The target is a WYL domain-containing protein from Streptomyces, possibly just one domain of it: PDPCNGIPFATDTEEIIAGYATQIPHADVRQLAHAVDGGTAVTIEYVATTGSRTIRTISGLDLDPPYLYAWCHLRDAERVFTLSRIHAVMPPA

The starting binder is an antibody Fv: VH: EVQLVQSGAEVKKPGASVKVSCKASGYTSTKLLIHWVRQAPGQGLEWIGGINPNNGKAFYRRKFQGRVTMTADTSTSTVYMELSSLRSEDTAVYYCARSVIGLDYFDYWGQGTLVTVSS VL: DVQVTQSPSSLSASVGDRVTITCRSSESLINDLGDNSLSWYLHKPGKAPQLLIYEASVRASGVPDRFSGSGSGTDFTLTISSLQPEDFATYYCQQYYKKPLTFGQGTKVEIK

Modelled complex:
Amino acid sequence: PDPCNGIPFATDTEEIIAGYATQIPHADVRQLAHAVDGGTAVTIEYVATTGSRTIRTISGLDLDPPYLYAWCHLRDAERVFTLSRIHAVMPPA
Amino acid sequence: EVQLVQSGAEVKKPGASVKVSCKASGYTSTKLLIHWVRQAPGQGLEWIGGINPNNGKAFYRRKFQGRVTMTADTSTSTVYMELSSLRSEDTAVYYCARSVIGLDYFDYWGQGTLVTVSS
Amino acid sequence: DVQVTQSPSSLSASVGDRVTITCRSSESLINDLGDNSLSWYLHKPGKAPQLLIYEASVRASGVPDRFSGSGSGTDFTLTISSLQPEDFATYYCQQYYKKPLTFGQGTKVEIK
Repeated sequence: PDPCNGIPFATDTEEIIAGYATQIPHADVRQLAHAVDGGTAVTIEYVATTGSRTIRTISGLDLDPPYLYAWCHLRDAERVFTLSRIHAVMPPA
Repeated sequence: EVQLVQSGAEVKKPGASVKVSCKASGYTSTKLLIHWVRQAPGQGLEWIGGINPNNGKAFYRRKFQGRVTMTADTSTSTVYMELSSLRSEDTAVYYCARSVIGLDYFDYWGQGTLVTVSS
Repeated sequence: DVQVTQSPSSLSASVGDRVTITCRSSESLINDLGDNSLSWYLHKPGKAPQLLIYEASVRASGVPDRFSGSGSGTDFTLTISSLQPEDFATYYCQQYYKKPLTFGQGTKVEIK
């Protein structure tokens, strides 16, 4: 399905994320884009190629498609996330 | 289009040094590393080390520590690998290769530079 | 150091054959994100190596769909579903779970 339901993207960051993270709804794209642009934290559900599923609060977001670099609070370390493997975006815990 | 273009073949005597260049183009990301991998005749691929070309931080396989130096020139988008105290077993094709920081697989490779060490 | 070992060291096959190459790691390559830190390359003499597969199973851009990767943890497989004349080469697996980065010894695929 069209993640934007025909509505134009509000920011360039939204458009970029939507192009790579096609599996999440427009609201999640906007939330992630706001976190990137605003320098704020966000919580994501991440599903690895093995099917392993984790929930992670991340901050210091740096978008470099197809990747997202962030400080991962679960591991207390910087991590590289693949945008197409983000399955949900939520406010930070 | 991403390209890594290396300097030409070198012939050196034992004990000398060689400096191979790798000029990168076709991308603007600052989240990338340049690695060096070699293949001696009849042998497999051997990782030597790498460098973050934006901050100049290099990291070397222990076997090469003390003999290898990697540097970067951001103004020319060029990375260099210098290997000193050359021995005949250093005869190999030397490749530069690109990875994303934190995901050390090599998506683009240079064409290779043959370094021959003979008396 | 993490060791990766390929099998077989060489093989001969005809155009159209299914070819299977295995790579075994001395320790699990699953990282803390749950992805396998294993890649496969094709290498022909006189040419640069070419990335085929990363994260054990993800085909790199531009790689034909006859190439596929499978496996997890310590045991991995590269499959060429229908061998083409351009596929004769040496194939390498590589682990990037931890430094030093290491390659398998290579598998030479020759056309009969």

Binder residues carry H: for the heavy chain or L: for the light, and target residues have no prefix. Numbering is sequential along each chain. Every structure and outcome here is a computer prediction, untested by experiment.

On one side of the site, CDR-H1 meets acidic Asp62 and Asp64, while CDR-H3 lies against Tyr67, Tyr69 and Val80. On the other, the light chain faces basic Arg56, Arg75, Arg79 and Arg85, plus a loop holding Thr49 and Thr50. Each design is compared with the parent sequence, the best one so far.

Are H:valine 100 to isoleucine and L:aspartate 35 to leucine, together, positive, negative or null for affinity? H:Val100 rests against Tyr67 and Tyr69. L:Asp35 touches Ala48, hydrogen-bonds to Thr49 and forms a salt bridge with Arg85.

Result: Strongly negative, by prediction. The binder can no longer be placed reliably. Leucine cannot replace aspartate's polar bonds, a likely cause, though either swap could contribute.

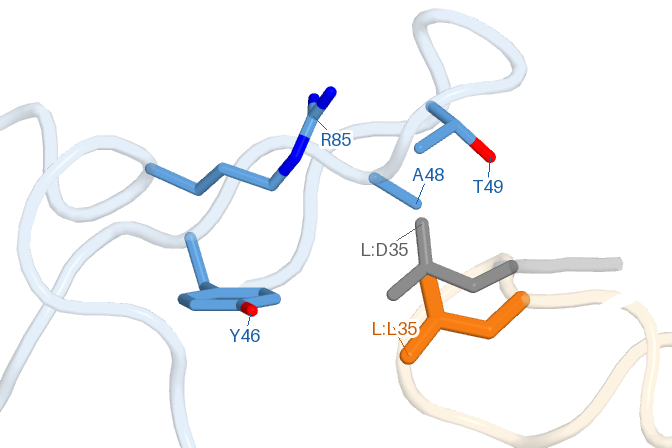
L:aspartate 35 to leucine, with the old side chain gray, the new one orange, and target residues Tyr46, Ala48, Thr49 and Arg85 blue. Here and below, any dashes link polar atoms that lie close in one sampled model; the text counts only contacts that most of the models share.

Does the H:tyrosine 105 to asparagine design bind less well than the parent sequence? This CDR-H3 tyrosine hydrogen-bonds to Tyr67.

Result: No, it is predicted to bind about as well. Asparagine makes no lasting target contact, so that bond seems dispensable. The swap is not kept.

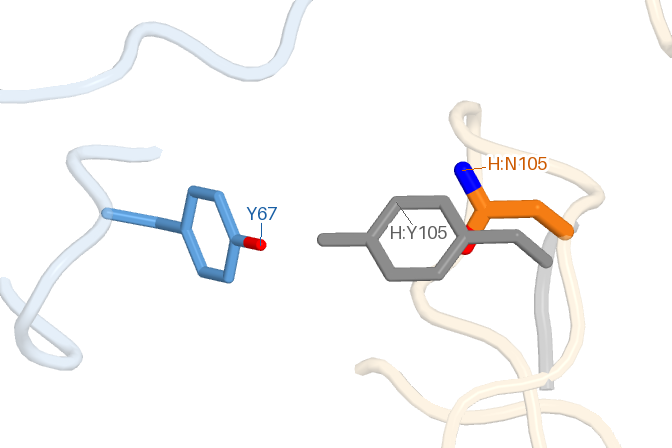
H:tyrosine 105 to asparagine, beside Tyr67.

If the parent sequence acquires H:isoleucine 101 to tyrosine, which way does binding move? This CDR-H3 isoleucine only grazes Tyr69 and Val80.

Result: Predicted binding stays roughly flat. The new ring settles against Tyr69, apparently adding little, and isoleucine stays.

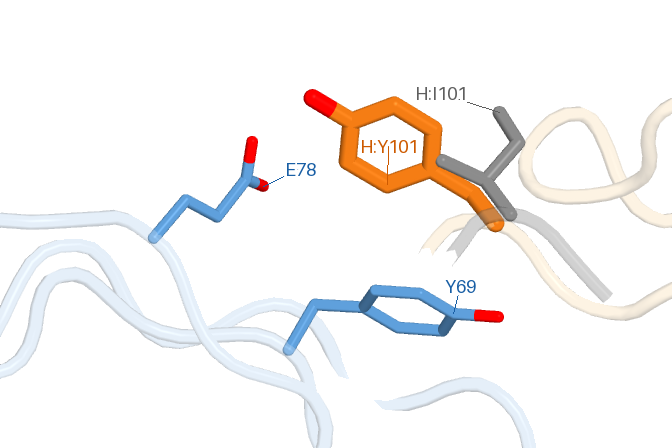
H:isoleucine 101 to tyrosine, with Tyr69 and Glu78.

What direction does binding take with H:isoleucine 101 to leucine plus L:glutamate 55 to glutamine? The isoleucine skims Tyr69 and Val80, while L:Glu55, in CDR-L2, pairs with Arg85.

Result: No clear change is predicted, and neither swap is kept. Leucine brushes Tyr69, Glu78 and Val80, and glutamine just reaches Thr49. Arg85 loses its salt bridges to both L:Glu55 and L:Asp35, but L:Asp32 gains one to Arg56, which may compensate.

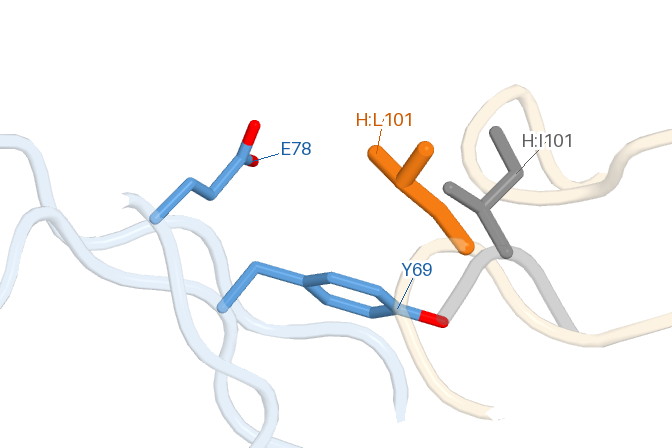
H:isoleucine 101 to leucine, with Tyr69 and Glu78.

Would L:aspartate 32 to serine make binding weaker or stronger? This CDR-L1 aspartate forms salt bridges with Arg75 and Arg79 and a backbone hydrogen bond with Arg56.

Result: Weaker, in the prediction. No dependable binding arrangement emerges, plausibly because neutral serine cannot balance the arginines' charge.

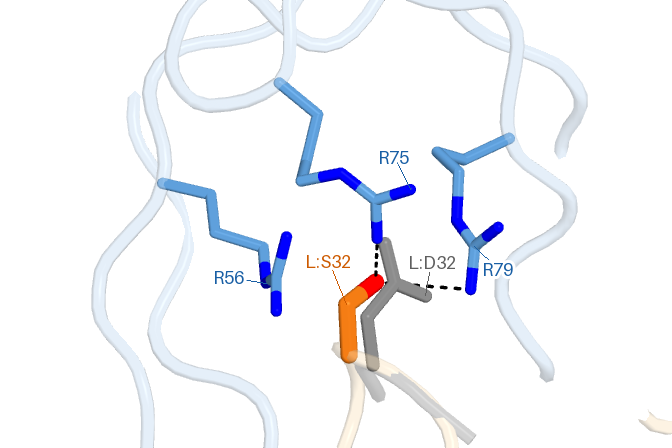
L:aspartate 32 to serine, among Arg56, Arg75 and Arg79.

How do H:glycine 102 to threonine and L:glutamate 55 to arginine change binding? The CDR-H3 glycine lightly touches Val80, and the glutamate pairs with Arg85.

Result: They sharply erode predicted binding, leaving the binder's position uncertain. The new arginine may repel Arg85, or threonine may strain a loop that needs glycine's flexibility. This design cannot separate the two.

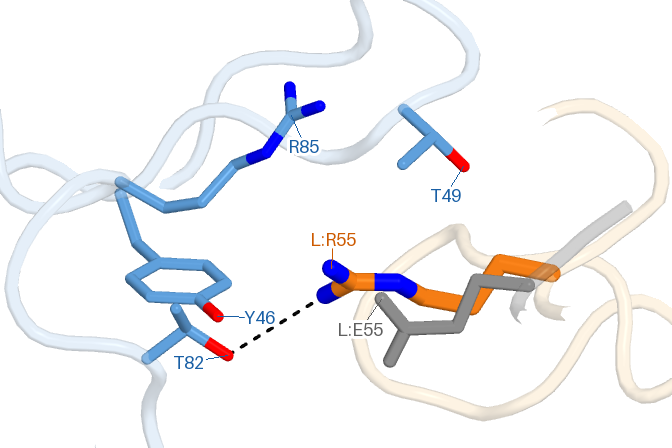
L:glutamate 55 to arginine, with Tyr46, Thr49, Thr82 and Arg85.

Is H:isoleucine 101 to lysine with H:tyrosine 105 to tryptophan positive, negative or null for affinity? The isoleucine grazes Tyr69 and Val80, and the tyrosine hydrogen-bonds to Tyr67.

Result: Positive, by prediction, and both swaps enter the parent sequence. Lysine makes only glancing contact with Tyr69, Glu78 and Val80, as tryptophan does with Tyr67. Attraction between lysine and Glu78 may help, but these faint contacts do not settle the cause, and neither swap is tested alone.

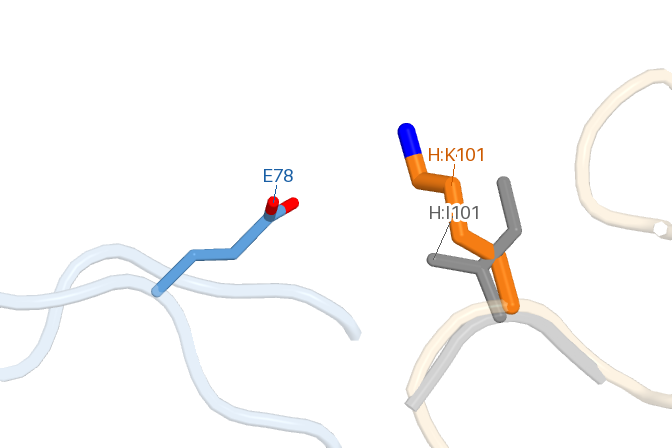
H:isoleucine 101 to lysine, beside Glu78.

Does a design with H:leucine 32 to tyrosine and H:aspartate 104 to tyrosine bind less well? Neither original residue, in CDR-H1 and CDR-H3 respectively, consistently touches the target.

Result: Yes, predicted binding is far poorer. The tyrosines do not engage the target either, so contacts cannot explain it. The bulky rings might disturb the shape of the binding loops.

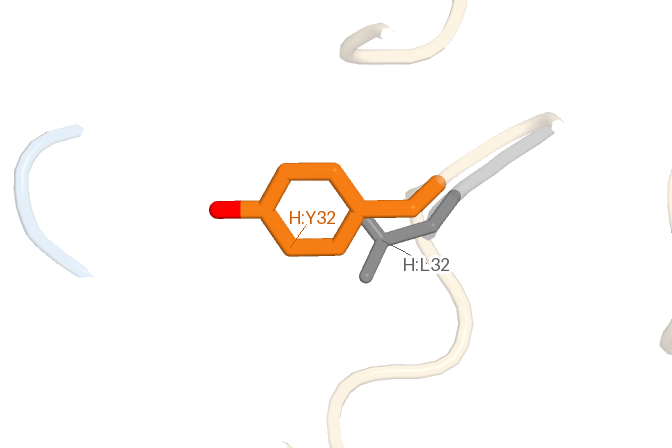
H:leucine 32 to tyrosine, with no target residue near enough to draw.

Suppose the parent sequence takes L:aspartate 35 to glycine and L:asparagine 36 to serine: where does binding go? In CDR-L1, the aspartate engages Ala48, Thr49 and Arg85, while the asparagine just reaches Thr50.

Result: Steeply downward, as modelled, with no trustworthy placement of the binder. Losing aspartate's side chain probably removes an anchor and loosens the loop, though serine may share the blame.

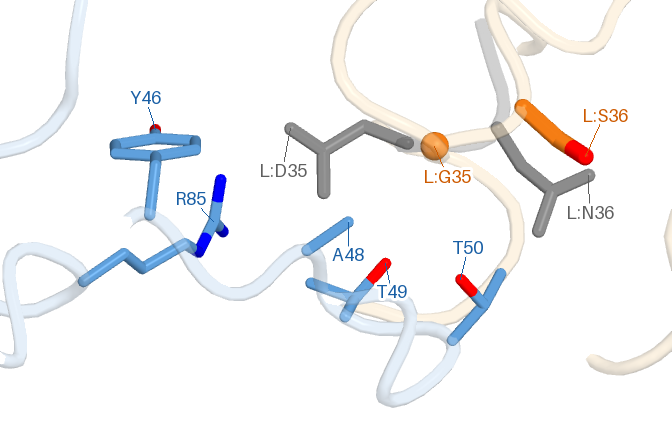
L:aspartate 35 to glycine and L:asparagine 36 to serine, with Tyr46, Ala48, Thr49, Thr50 and Arg85.

In which direction, if any, does L:aspartate 32 to tyrosine shift binding? The aspartate pairs with Arg75 and Arg79 and has a backbone bond to Arg56.

Result: Downward, as predicted binding deteriorates. Tyrosine keeps the Arg56 bond, leans on Arg79 and hydrogen-bonds to Val80's backbone. That apparently cannot repay the lost salt bridges, and L:Leu33 also slips off Arg56.

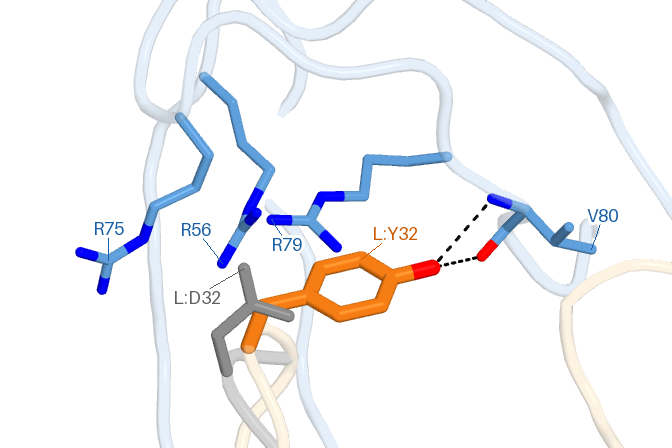
L:aspartate 32 to tyrosine, with Arg56, Arg75, Arg79 and Val80.

Would the L:aspartate 35 to glutamine design bind more weakly or more strongly? Aspartate touches Ala48, bonds to Thr49's backbone and side chain, and pairs with Arg85.

Result: More weakly, by prediction. Glutamine trades all of this for a hydrogen bond to Tyr46. The spot seems to suit a short, charged side chain better than a longer, neutral one.

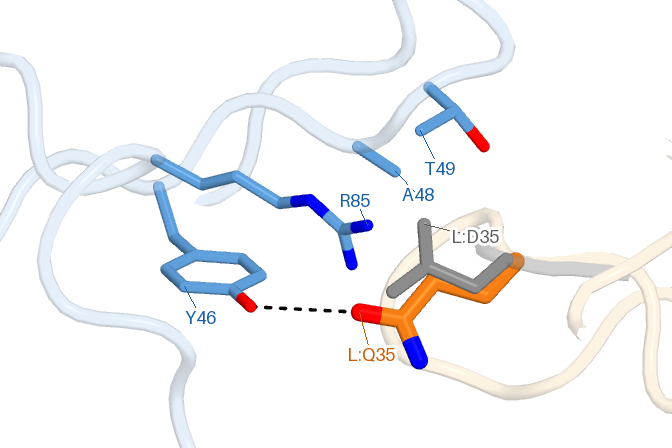
L:aspartate 35 to glutamine, with Tyr46, Ala48, Thr49 and Arg85.

What does H:valine 100 to arginine do to binding? This CDR-H3 valine sits against Tyr67 and Tyr69.

Result: It boosts predicted binding and joins the parent sequence. Arginine keeps the tyrosine contacts and adds a salt bridge to Asp64, while H:Lys101 gains a backbone hydrogen bond with Tyr69. Arginine's long stem probably does valine's job while its charged tip reaches the acid.

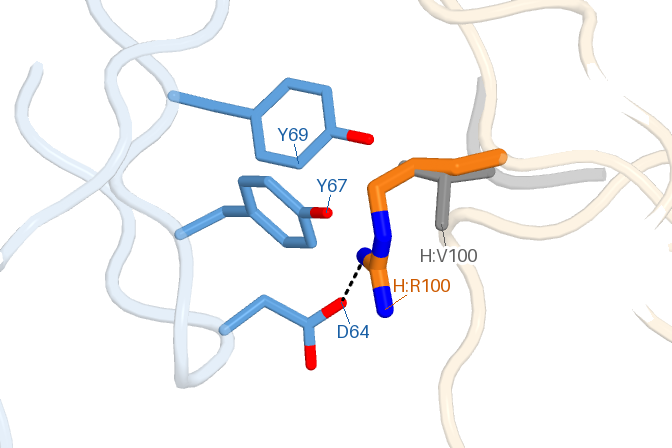
H:valine 100 to arginine, with Asp64, Tyr67 and Tyr69.

How would you rate H:serine 29 to aspartate for affinity: positive, negative or null? This CDR-H1 serine hydrogen-bonds to Asp64.

Result: Negative, as computed. The swap puts one negative charge beside another at Asp64, so repulsion is the likely cause. H:Arg100 also loses its contact with Tyr69.

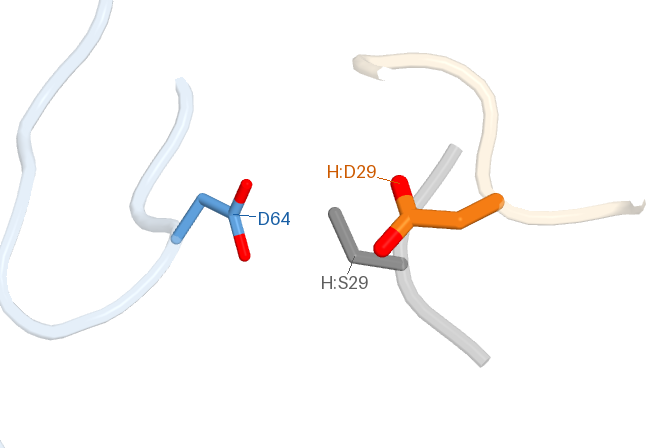
H:serine 29 to aspartate, beside Asp64.

Does combining H:leucine 103 to isoleucine with L:aspartate 32 to phenylalanine make the design bind less well? The CDR-H3 leucine nestles against Tyr67 and Val80, and the aspartate engages Arg56, Arg75 and Arg79.

Result: Yes, it is expected to bind less well. Isoleucine keeps leucine's partners. Phenylalanine retains the Arg56 backbone bond and lies against Arg75 and Arg79, while L:Leu33 loses Arg56. The missing salt bridges are the likeliest cause, though isoleucine's effect is not isolated.

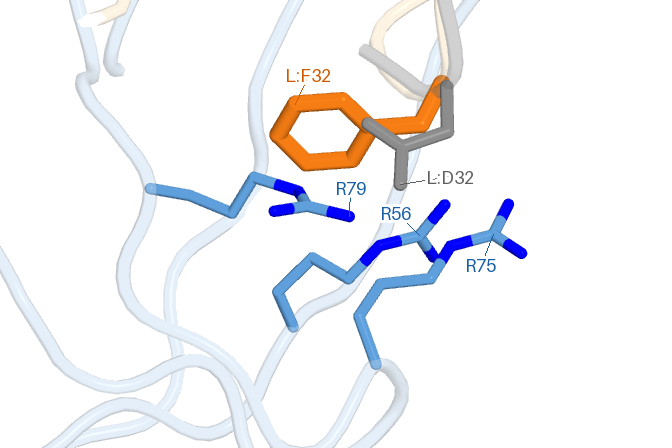
L:aspartate 32 to phenylalanine, among Arg56, Arg75 and Arg79.

If the parent sequence gains H:serine 29 to tyrosine and L:glycine 34 to histidine, which way does binding move? The serine bonds to Asp64, and the CDR-L1 glycine has a backbone bond to Thr50.

Result: Downward, in the prediction. Histidine keeps the Thr50 bond and adds one to Ser52, but tyrosine finds no stable partner. H:Lys31 also draws away from Asp64, and H:Arg100 from Tyr69. The heavy-chain losses may outweigh the new contact.

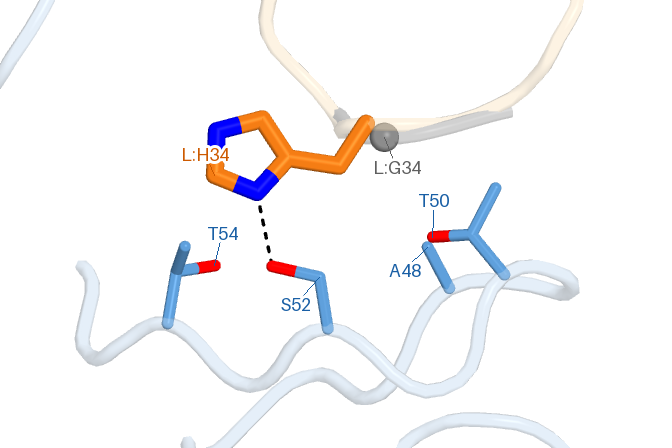
L:glycine 34 to histidine, with Ala48, Thr50, Ser52 and Thr54.

With H:Arg100 now in place, what direction does binding take after L:aspartate 32 to tyrosine? The aspartate still bonds to Arg56 and pairs with Arg75 and Arg79.

Result: Predicted binding falls again. Tyrosine makes the same contacts with Arg56, Arg79 and Val80 as before, and the lost charge remains the likely reason.

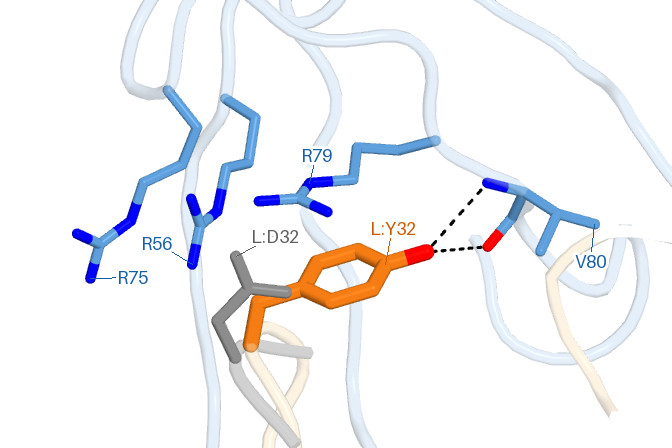
L:aspartate 32 to tyrosine, beside Arg56, Arg75, Arg79 and Val80.

The best design overall carries H:valine 100 to arginine, H:isoleucine 101 to lysine and H:tyrosine 105 to tryptophan. It is predicted to bind far better than the start, with moderate confidence in the modelled interface.

Its sequence is: VH: EVQLVQSGAEVKKPGASVKVSCKASGYTSTKLLIHWVRQAPGQGLEWIGGINPNNGKAFYRRKFQGRVTMTADTSTSTVYMELSSLRSEDTAVYYCARSRKGLDWFDYWGQGTLVTVSS VL: DVQVTQSPSSLSASVGDRVTITCRSSESLINDLGDNSLSWYLHKPGKAPQLLIYEASVRASGVPDRFSGSGSGTDFTLTISSLQPEDFATYYCQQYYKKPLTFGQGTKVEIK

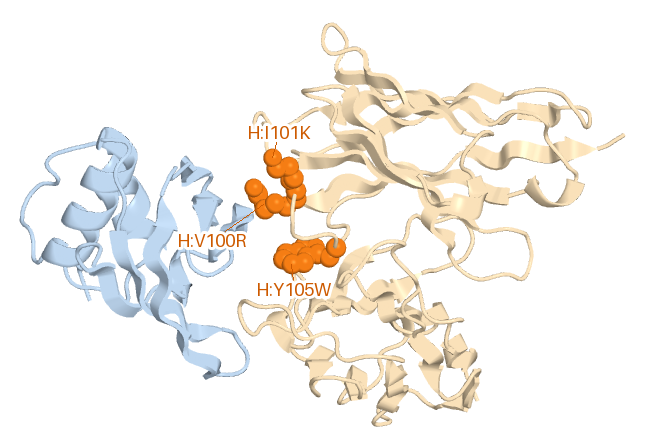
The whole final complex, with the target pale blue, the binder pale orange and side chains that differ from the start as orange spheres.

The predictions favor a binder that complements the target's charges. On the acidic side, that means H:Lys31 against Asp62, a small hydrogen-bonding H:Ser29 beside Asp64, and a long, basic H:Arg100 reaching Asp64 while touching Tyr67 and Tyr69. H:Lys101 pairs with Glu78 in the final model, though its benefit is seen only together with H:Trp105. Hydrophobic H:Leu103 covers Tyr67 and Val80.

On the basic side, they favor short acids: L:Asp32 for Arg75 and Arg79, and L:Asp35 for Thr49 and Arg85. Every design replacing either is predicted to bind worse. Between them, L:Leu33 lies against Tyr46, Arg56 and Phe81, and L:Gly34 bonds to Thr50. L:Glu55 also pairs with Arg85 but appears more negotiable.

The predictions argue against trading those aspartates for neutral or aromatic side chains, even ones that make new contacts, and against placing an acid beside Asp64. More tentatively, because the evidence comes from paired swaps, they discourage a positive charge facing Arg85 and bulky rings in place of H:Ser29, H:Leu32 or H:Asp104.